Scientist: The target is a cupin domain-containing protein from Eubacteriales, possibly just one domain of it: MNYIYGKDLTSALDSEYRVYLCGNLKKPQDLKYIHDEKNEMGISHYRKFTADIPHLHTQALEYNYLISGSSKILILDTGEEFVFEEGSIFVIPPMTKYASKHLADTKILFFKSPGGNDKQLIEVDDKVSKWLSAW

The starting nanobody is: QVQLVESGGGMVQPGGSLRLSCAASGFDFSDYFMSWVRRAPGKGPEWVSVISPNGNDTSYADSVEGRFTISRDNAKNTLYLQMNSLKPEDTALYYCARGVLTYTGVKGYWGQGTQVTVSS

Backbone model:
Amino acid sequence: MNYIYGKDLTSALDSEYRVYLCGNLKKPQDLKYIHDEKNEMGISHYRKFTADIPHLHTQALEYNYLISGSSKILILDTGEEFVFEEGSIFVIPPMTKYASKHLADTKILFFKSPGGNDKQLIEVDDKVSKWLSAW
Amino acid sequence: QVQLVESGGGMVQPGGSLRLSCAASGFDFSDYFMSWVRRAPGKGPEWVSVISPNGNDTSYADSVEGRFTISRDNAKNTLYLQMNSLKPEDTALYYCARGVLTYTGVKGYWGQGTQVTVSS
Repeated sequence: MNYIYGKDLTSALDSEYRVYLCGNLKKPQDLKYIHDEKNEMGISHYRKFTADIPHLHTQALEYNYLISGSSKILILDTGEEFVFEEGSIFVIPPMTKYASKHLADTKILFFKSPGGNDKQLIEVDDKVSKWLSAW
Repeated sequence: QVQLVESGGGMVQPGGSLRLSCAASGFDFSDYFMSWVRRAPGKGPEWVSVISPNGNDTSYADSVEGRFTISRDNAKNTLYLQMNSLKPEDTALYYCARGVLTYTGVKGYWGQGTQVTVSS
């Protein structure tokens, strides 16, 4: 039986913007996580407005469940913009170039399969950069 | 006009530390991702690190992860790179750049660079 109690997770998220629940981390994490060589799961807690660095994943299928708050996703190749709110789930396929931003107090449960670091950063133009600088 | 002026380079022994600064002017600094890029002797440009407009997200090249820390002070229009545990292979001309700068280098404003030399 492998587990994490909710109060330990809540305590870890009080000081960290991202806490992994399962995976095979290369870097230490104070919160003990469930070892998983195939998959990766965690929670991101954006206490402040945050724009993520634009990227794609070369292999991973990334599931995102919006526990609370709001996120905007811009698909760079198509220009499609999505606005997701609390309770939404969305899946980002591999090789999808996207930009994302999150309102303050947004929490997302993410699940990646396969796990590990397959992130590739994407250069964006000034229009996308300004879009990312504020909600 | 966009200006980026790097400073803080110098000579240091292996294992030492340096802190680089980049003064930005001519644009709304807080609207942009900012990057550090370096150019070692006889090599092409190598992306080092990037930081988001409000500083809440960062990323690093594998070769510097855990040793370098990017930061920014938007009130001072200044970008920083704290370099610890320096190695001879970190010897390079270090550039401040506007954007999520990668090796594509097609668009961007770069400073003149500041020289970092790591040798005994």

How does it sit?

Colleague: With each chain numbered sequentially, not by an antibody scheme, CDR1 lies against the target's helix around S129. CDR2 meets the target loop from F49 to P54, and CDR3 reaches target E123 and D126. The structures and all effects on binding are computational predictions, not measurements.

Scientist: What does the pair D57S and R98K do?

Colleague: Binder D57 touches target I53 and the similarly charged D52, while R98 forms a salt bridge with target D126. The mutant is predicted to bind more tightly and becomes the parent, the base for further mutations. S57 hydrogen-bonds to the backbone of target A51, and K98 keeps the bridge. Relief of charge repulsion is a plausible reason, though neither mutation is tested alone.

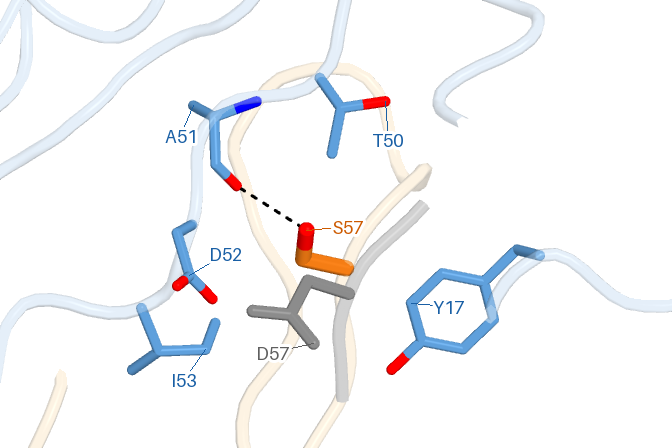
D57S beside target A51, D52 and I53, with the old side chain gray, the new one orange and target residues blue. Dashes in these pictures mark polar contacts in a single prediction; the text counts only contacts that most of the models share.

Scientist: What about V100I with L101D, in CDR3?

Colleague: Both original residues make backbone hydrogen bonds to target E123, and L101 rests against target L121 and I122. Predicted affinity falls sharply. I100 touches target P54 instead, both bonds disappear, and D101 brings its negative charge near E123. Repulsion and a displaced loop may both contribute.

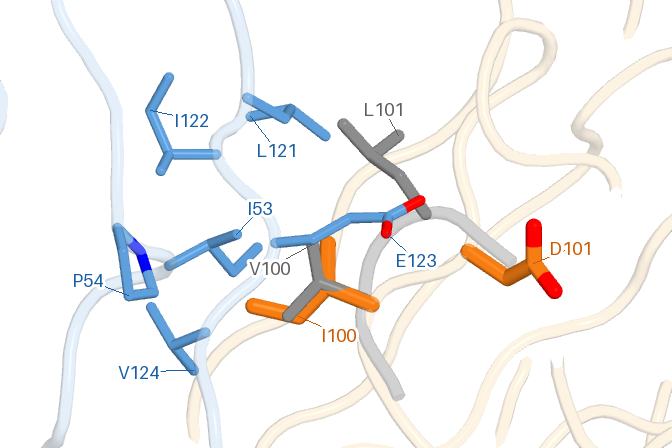
V100I and L101D with target P54, L121, I122 and E123.

Scientist: And V50L, in CDR2?

Colleague: Binder V50 sits against target I53. The mutant underperforms badly in silico. It has no reliable pose, so I can only suggest that the longer leucine does not fit the available space.

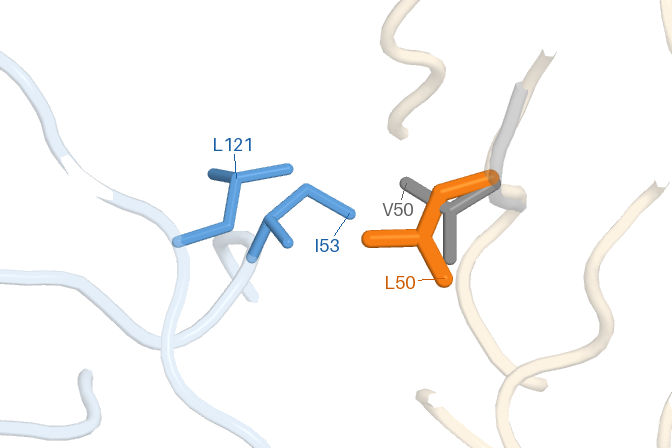
V50L laid onto the parent's pose, with target I53 and L121.

Scientist: How does D31L fare?

Colleague: In CDR1, D31 touches target K130 and hydrogen-bonds to target S133 and, through its backbone, S129. Predicted binding is about the same, so the parent stays. Leucine loses only the S133 bond, which seems dispensable.

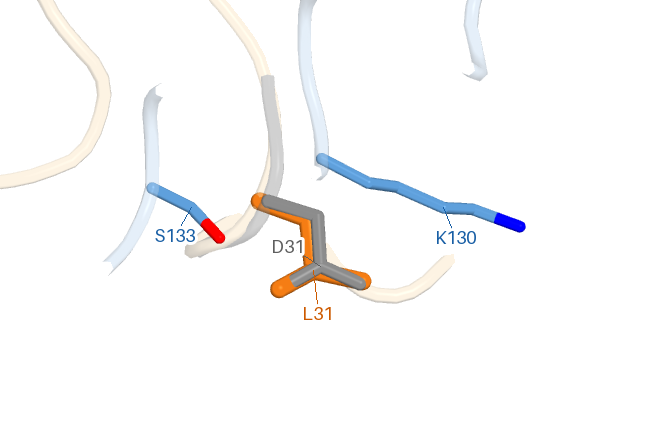
D31L beside target K130 and S133.

Scientist: Suppose L101P and T102G come together?

Colleague: Binder L101 lies against target L121 and I122 and bonds to E123, which T102 only grazes. The pair is expected to hurt greatly. Both new residues make scant contact, and backbone bonds from binder D31, F33 and V100 vanish. Proline has no amide hydrogen and restricts the backbone, so it may distort the loop, but this mutant cannot separate the two effects.

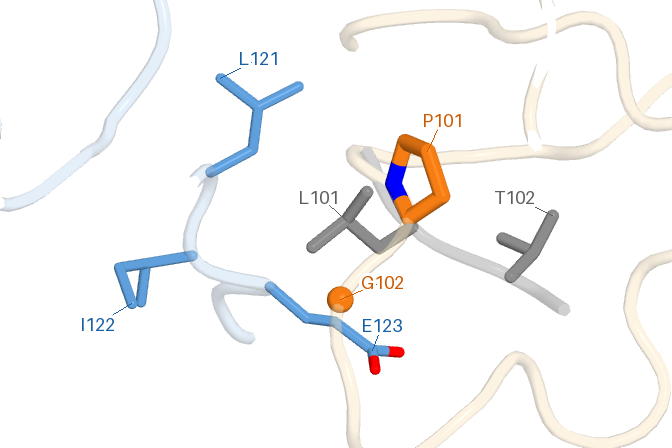
L101P and T102G with target L121, I122 and E123.

Scientist: What happens with F33I?

Colleague: The ring of binder F33 contacts target I53, P54 and L132, spanning loop and helix. The mutant is predicted to bind more weakly. Isoleucine no longer reaches I53, and binder D31 and V100 lose backbone bonds. The broad ring probably helps seat the neighbouring residues too.

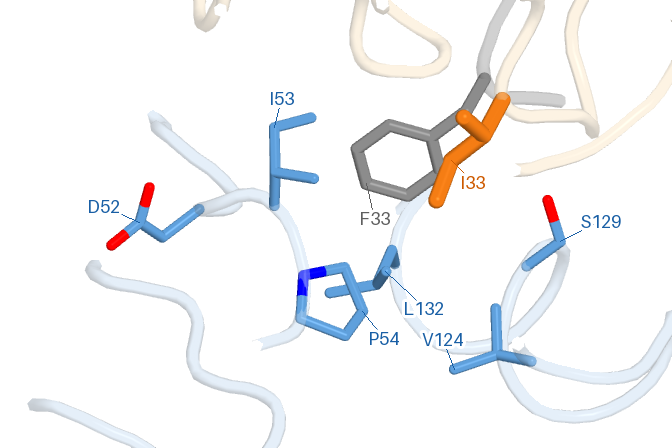
F33I among target I53, P54, S129 and L132.

Scientist: And S57W?

Colleague: Binder S57 bonds to the backbone of target A51 and touches I53. Computed affinity drops steeply, and no trustworthy placement emerges. Tryptophan may simply be too bulky this close to the target loop.

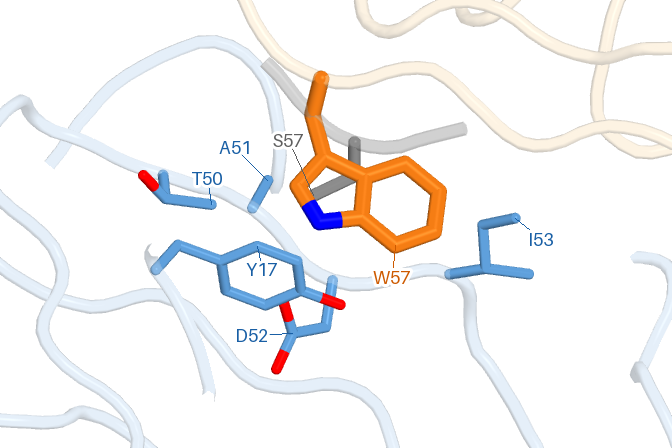
S57W with target Y17, A51, D52 and I53.

Scientist: What does L101K do?

Colleague: It replaces the leucine that contacts target L121 and I122 and bonds to E123. The mutant underperforms in silico. Lysine gains a salt bridge with E123 but gives up the packing and the backbone bond. Charge pairing apparently does not repay those losses.

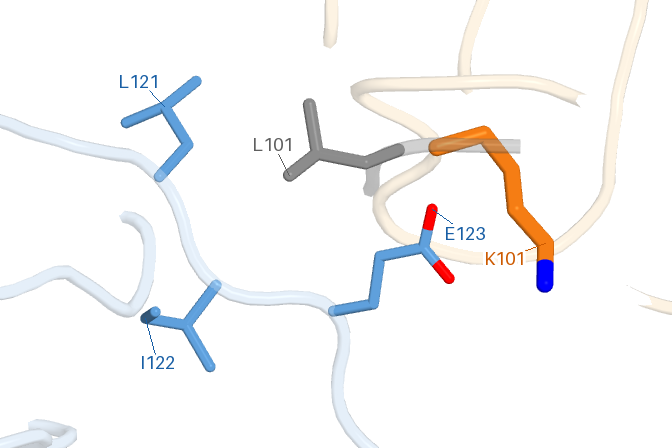
L101K beside target L121, I122 and E123.

Scientist: How about T102G alone?

Colleague: Binder T102 hardly meets target E123. Predicted affinity rises, and this mutant becomes the parent. G102 makes a backbone hydrogen bond to E123, and binder L101 now leans on that residue as well. Glycine's flexibility probably lets the backbone approach. This also points to proline as the likely problem in the earlier pair.

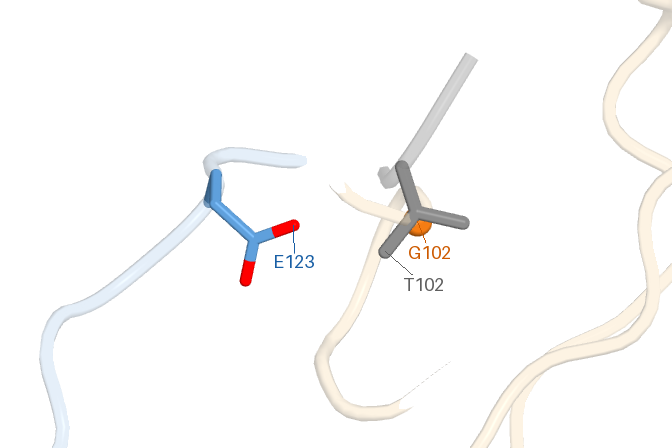
T102G next to target E123.

Scientist: What about N56L, in CDR2?

Colleague: Binder N56 hydrogen-bonds to the backbone of target F49 and touches T50. Modelled binding is essentially unchanged, and the mutation is not kept. Leucine contacts target K48 instead, while binder Y103 gains a backbone bond to target E123, so gains may offset losses.

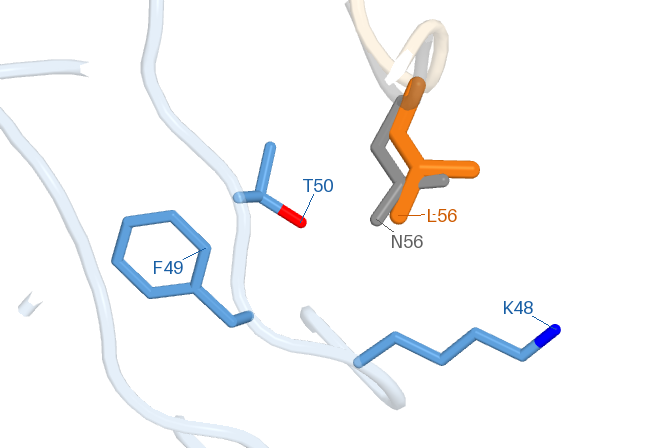
N56L with target K48, F49 and T50.

Scientist: And V50F together with S57Y?

Colleague: Both original residues touch target I53, and S57 bonds to target A51. The mutant is predicted to bind far more weakly. The rings reach more of the target, F50 adding L121 and Y57 adding Y17, T50 and D52. Yet the A51 bond goes, CDR1 loses its backbone bonds to target S129, and binder W47 leaves L121. The extra bulk may push the nanobody out of position.

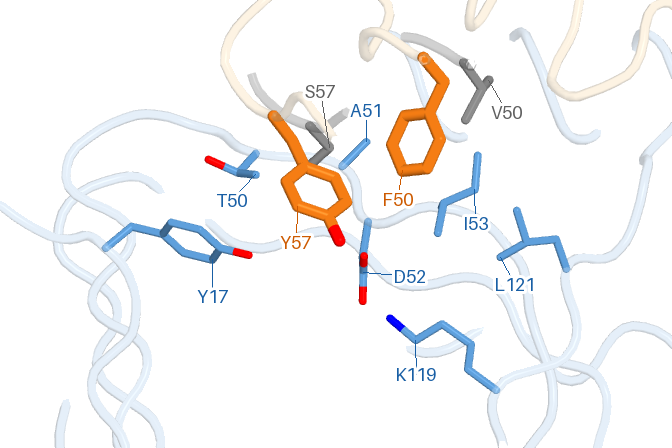
V50F and S57Y with target Y17, T50, D52, I53 and L121.

Scientist: What does S30Y change?

Colleague: Binder S30 just brushes target S133. The mutant performs about like the parent in silico and is not retained. Tyrosine makes equally little contact, suggesting a position at the fringe of the interface.

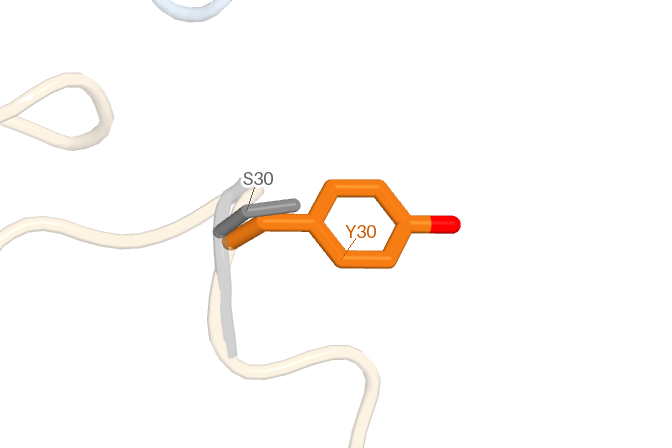
A close-up of S30Y on the binder.

Scientist: And D31E?

Colleague: Binder D31 meets target S129, K130 and S133. Predicted affinity holds steady, so aspartate stays. Glutamate touches S133 without hydrogen-bonding to it and keeps the backbone bond to S129. As with leucine, side-chain identity seems to matter little.

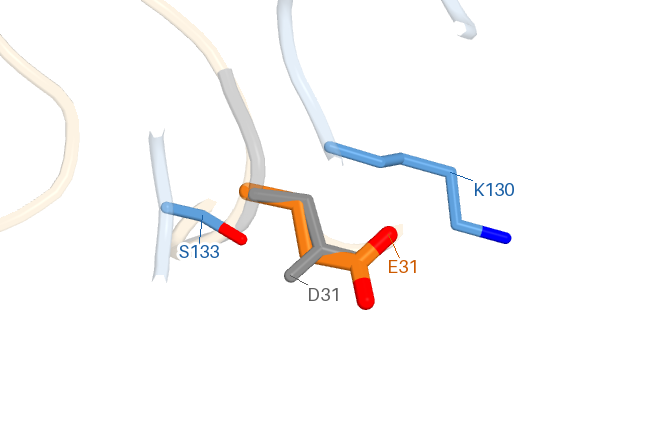
D31E beside target K130 and S133.

Scientist: What if D31L is combined with L101D?

Colleague: D31 has those same helix contacts, and L101 in this parent touches target L121 and E123. The combination is expected to hurt. Both positions keep their backbone bonds but lose their packing, and binder F33 and G102 lose backbone bonds. D101 again sits near the negative E123. Since D31L alone was neutral in an earlier parent, aspartate is the likelier cause.

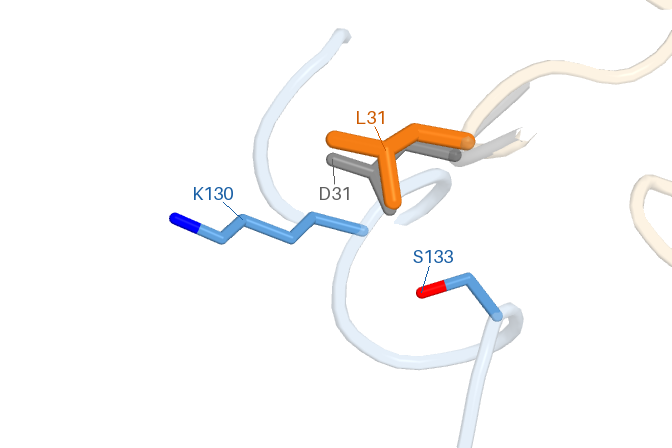
D31L with target K130 and S133.

Scientist: How do Y32M and N54E fare together?

Colleague: Binder Y32 rests on target D126 and S129, and N54 bonds to the backbone of target F49. The mutant outperforms the parent in silico and replaces it. M32 keeps the D126 contact, while E54 lies along target F49, T50 and A51 and bonds to A51's backbone. Binder F33 also settles against S129. Glutamate's longer reach may help, but the credit cannot be divided.

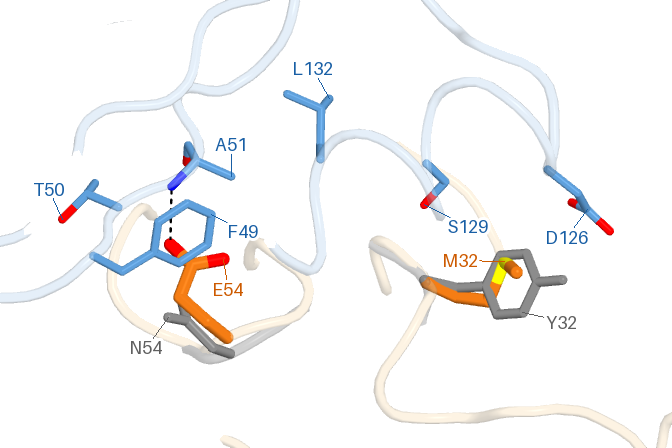
Y32M and N54E with target F49, T50, A51, D126 and S129.

Scientist: What about G102D?

Colleague: Binder G102 bonds through its backbone to target E123. Predicted affinity falls, so glycine stays. Aspartate finds no stable contact, and binder L101 stops packing against E123. Reduced flexibility and charge repulsion are both plausible causes.

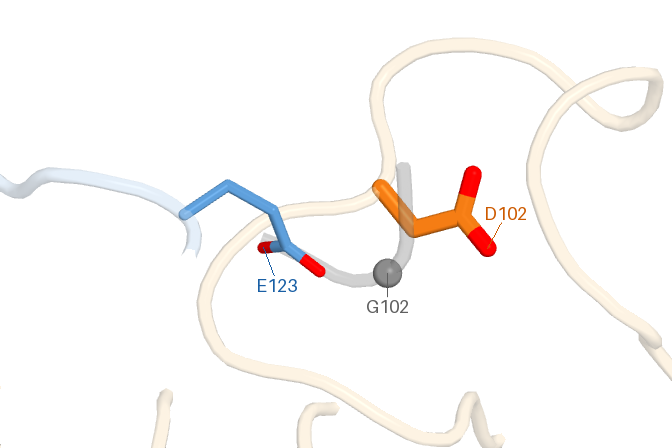
G102D next to target E123.

Scientist: Which design comes out best overall?

Colleague: The one carrying Y32M, N54E, D57S, R98K and T102G, which is predicted to bind far more tightly than the start, with a confidently modelled interface: QVQLVESGGGMVQPGGSLRLSCAASGFDFSDMFMSWVRRAPGKGPEWVSVISPEGNSTSYADSVEGRFTISRDNAKNTLYLQMNSLKPEDTALYYCAKGVLGYTGVKGYWGQGTQVTVSS

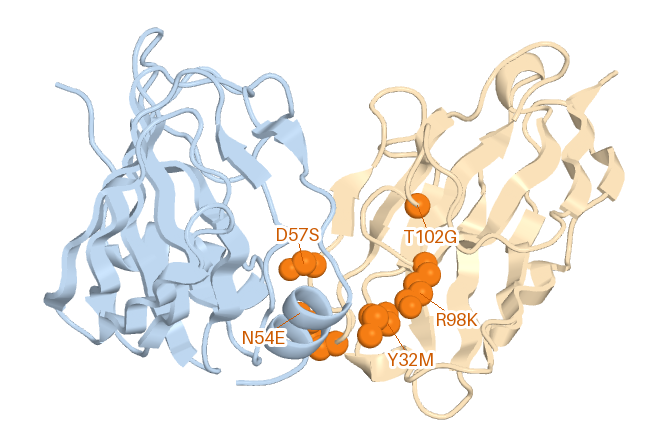
The final complex, with the target pale blue, the binder pale orange and side chains that differ from the start as orange spheres.

Scientist: So what does this target want from a binder?

Colleague: The predictions favor a close fit around target I53, with aromatic F33, compact V50 and small, uncharged S57 on the binder. Along target E123 they favor CDR3 backbone hydrogen bonds, supported by hydrophobic L101 and flexible G102. Binder M32 and E54 are favored as a pair, and K98 preserves the salt bridge to target D126. Binder positions 30, 31 and 56 tolerate the substitutions tried.

They argue against extra bulk at binder positions 50 and 57, losing the ring at 33, a charge or proline at 101, and aspartate near target D52 or E123. Here, preserving backbone hydrogen bonds appears to matter more than adding side-chain contacts.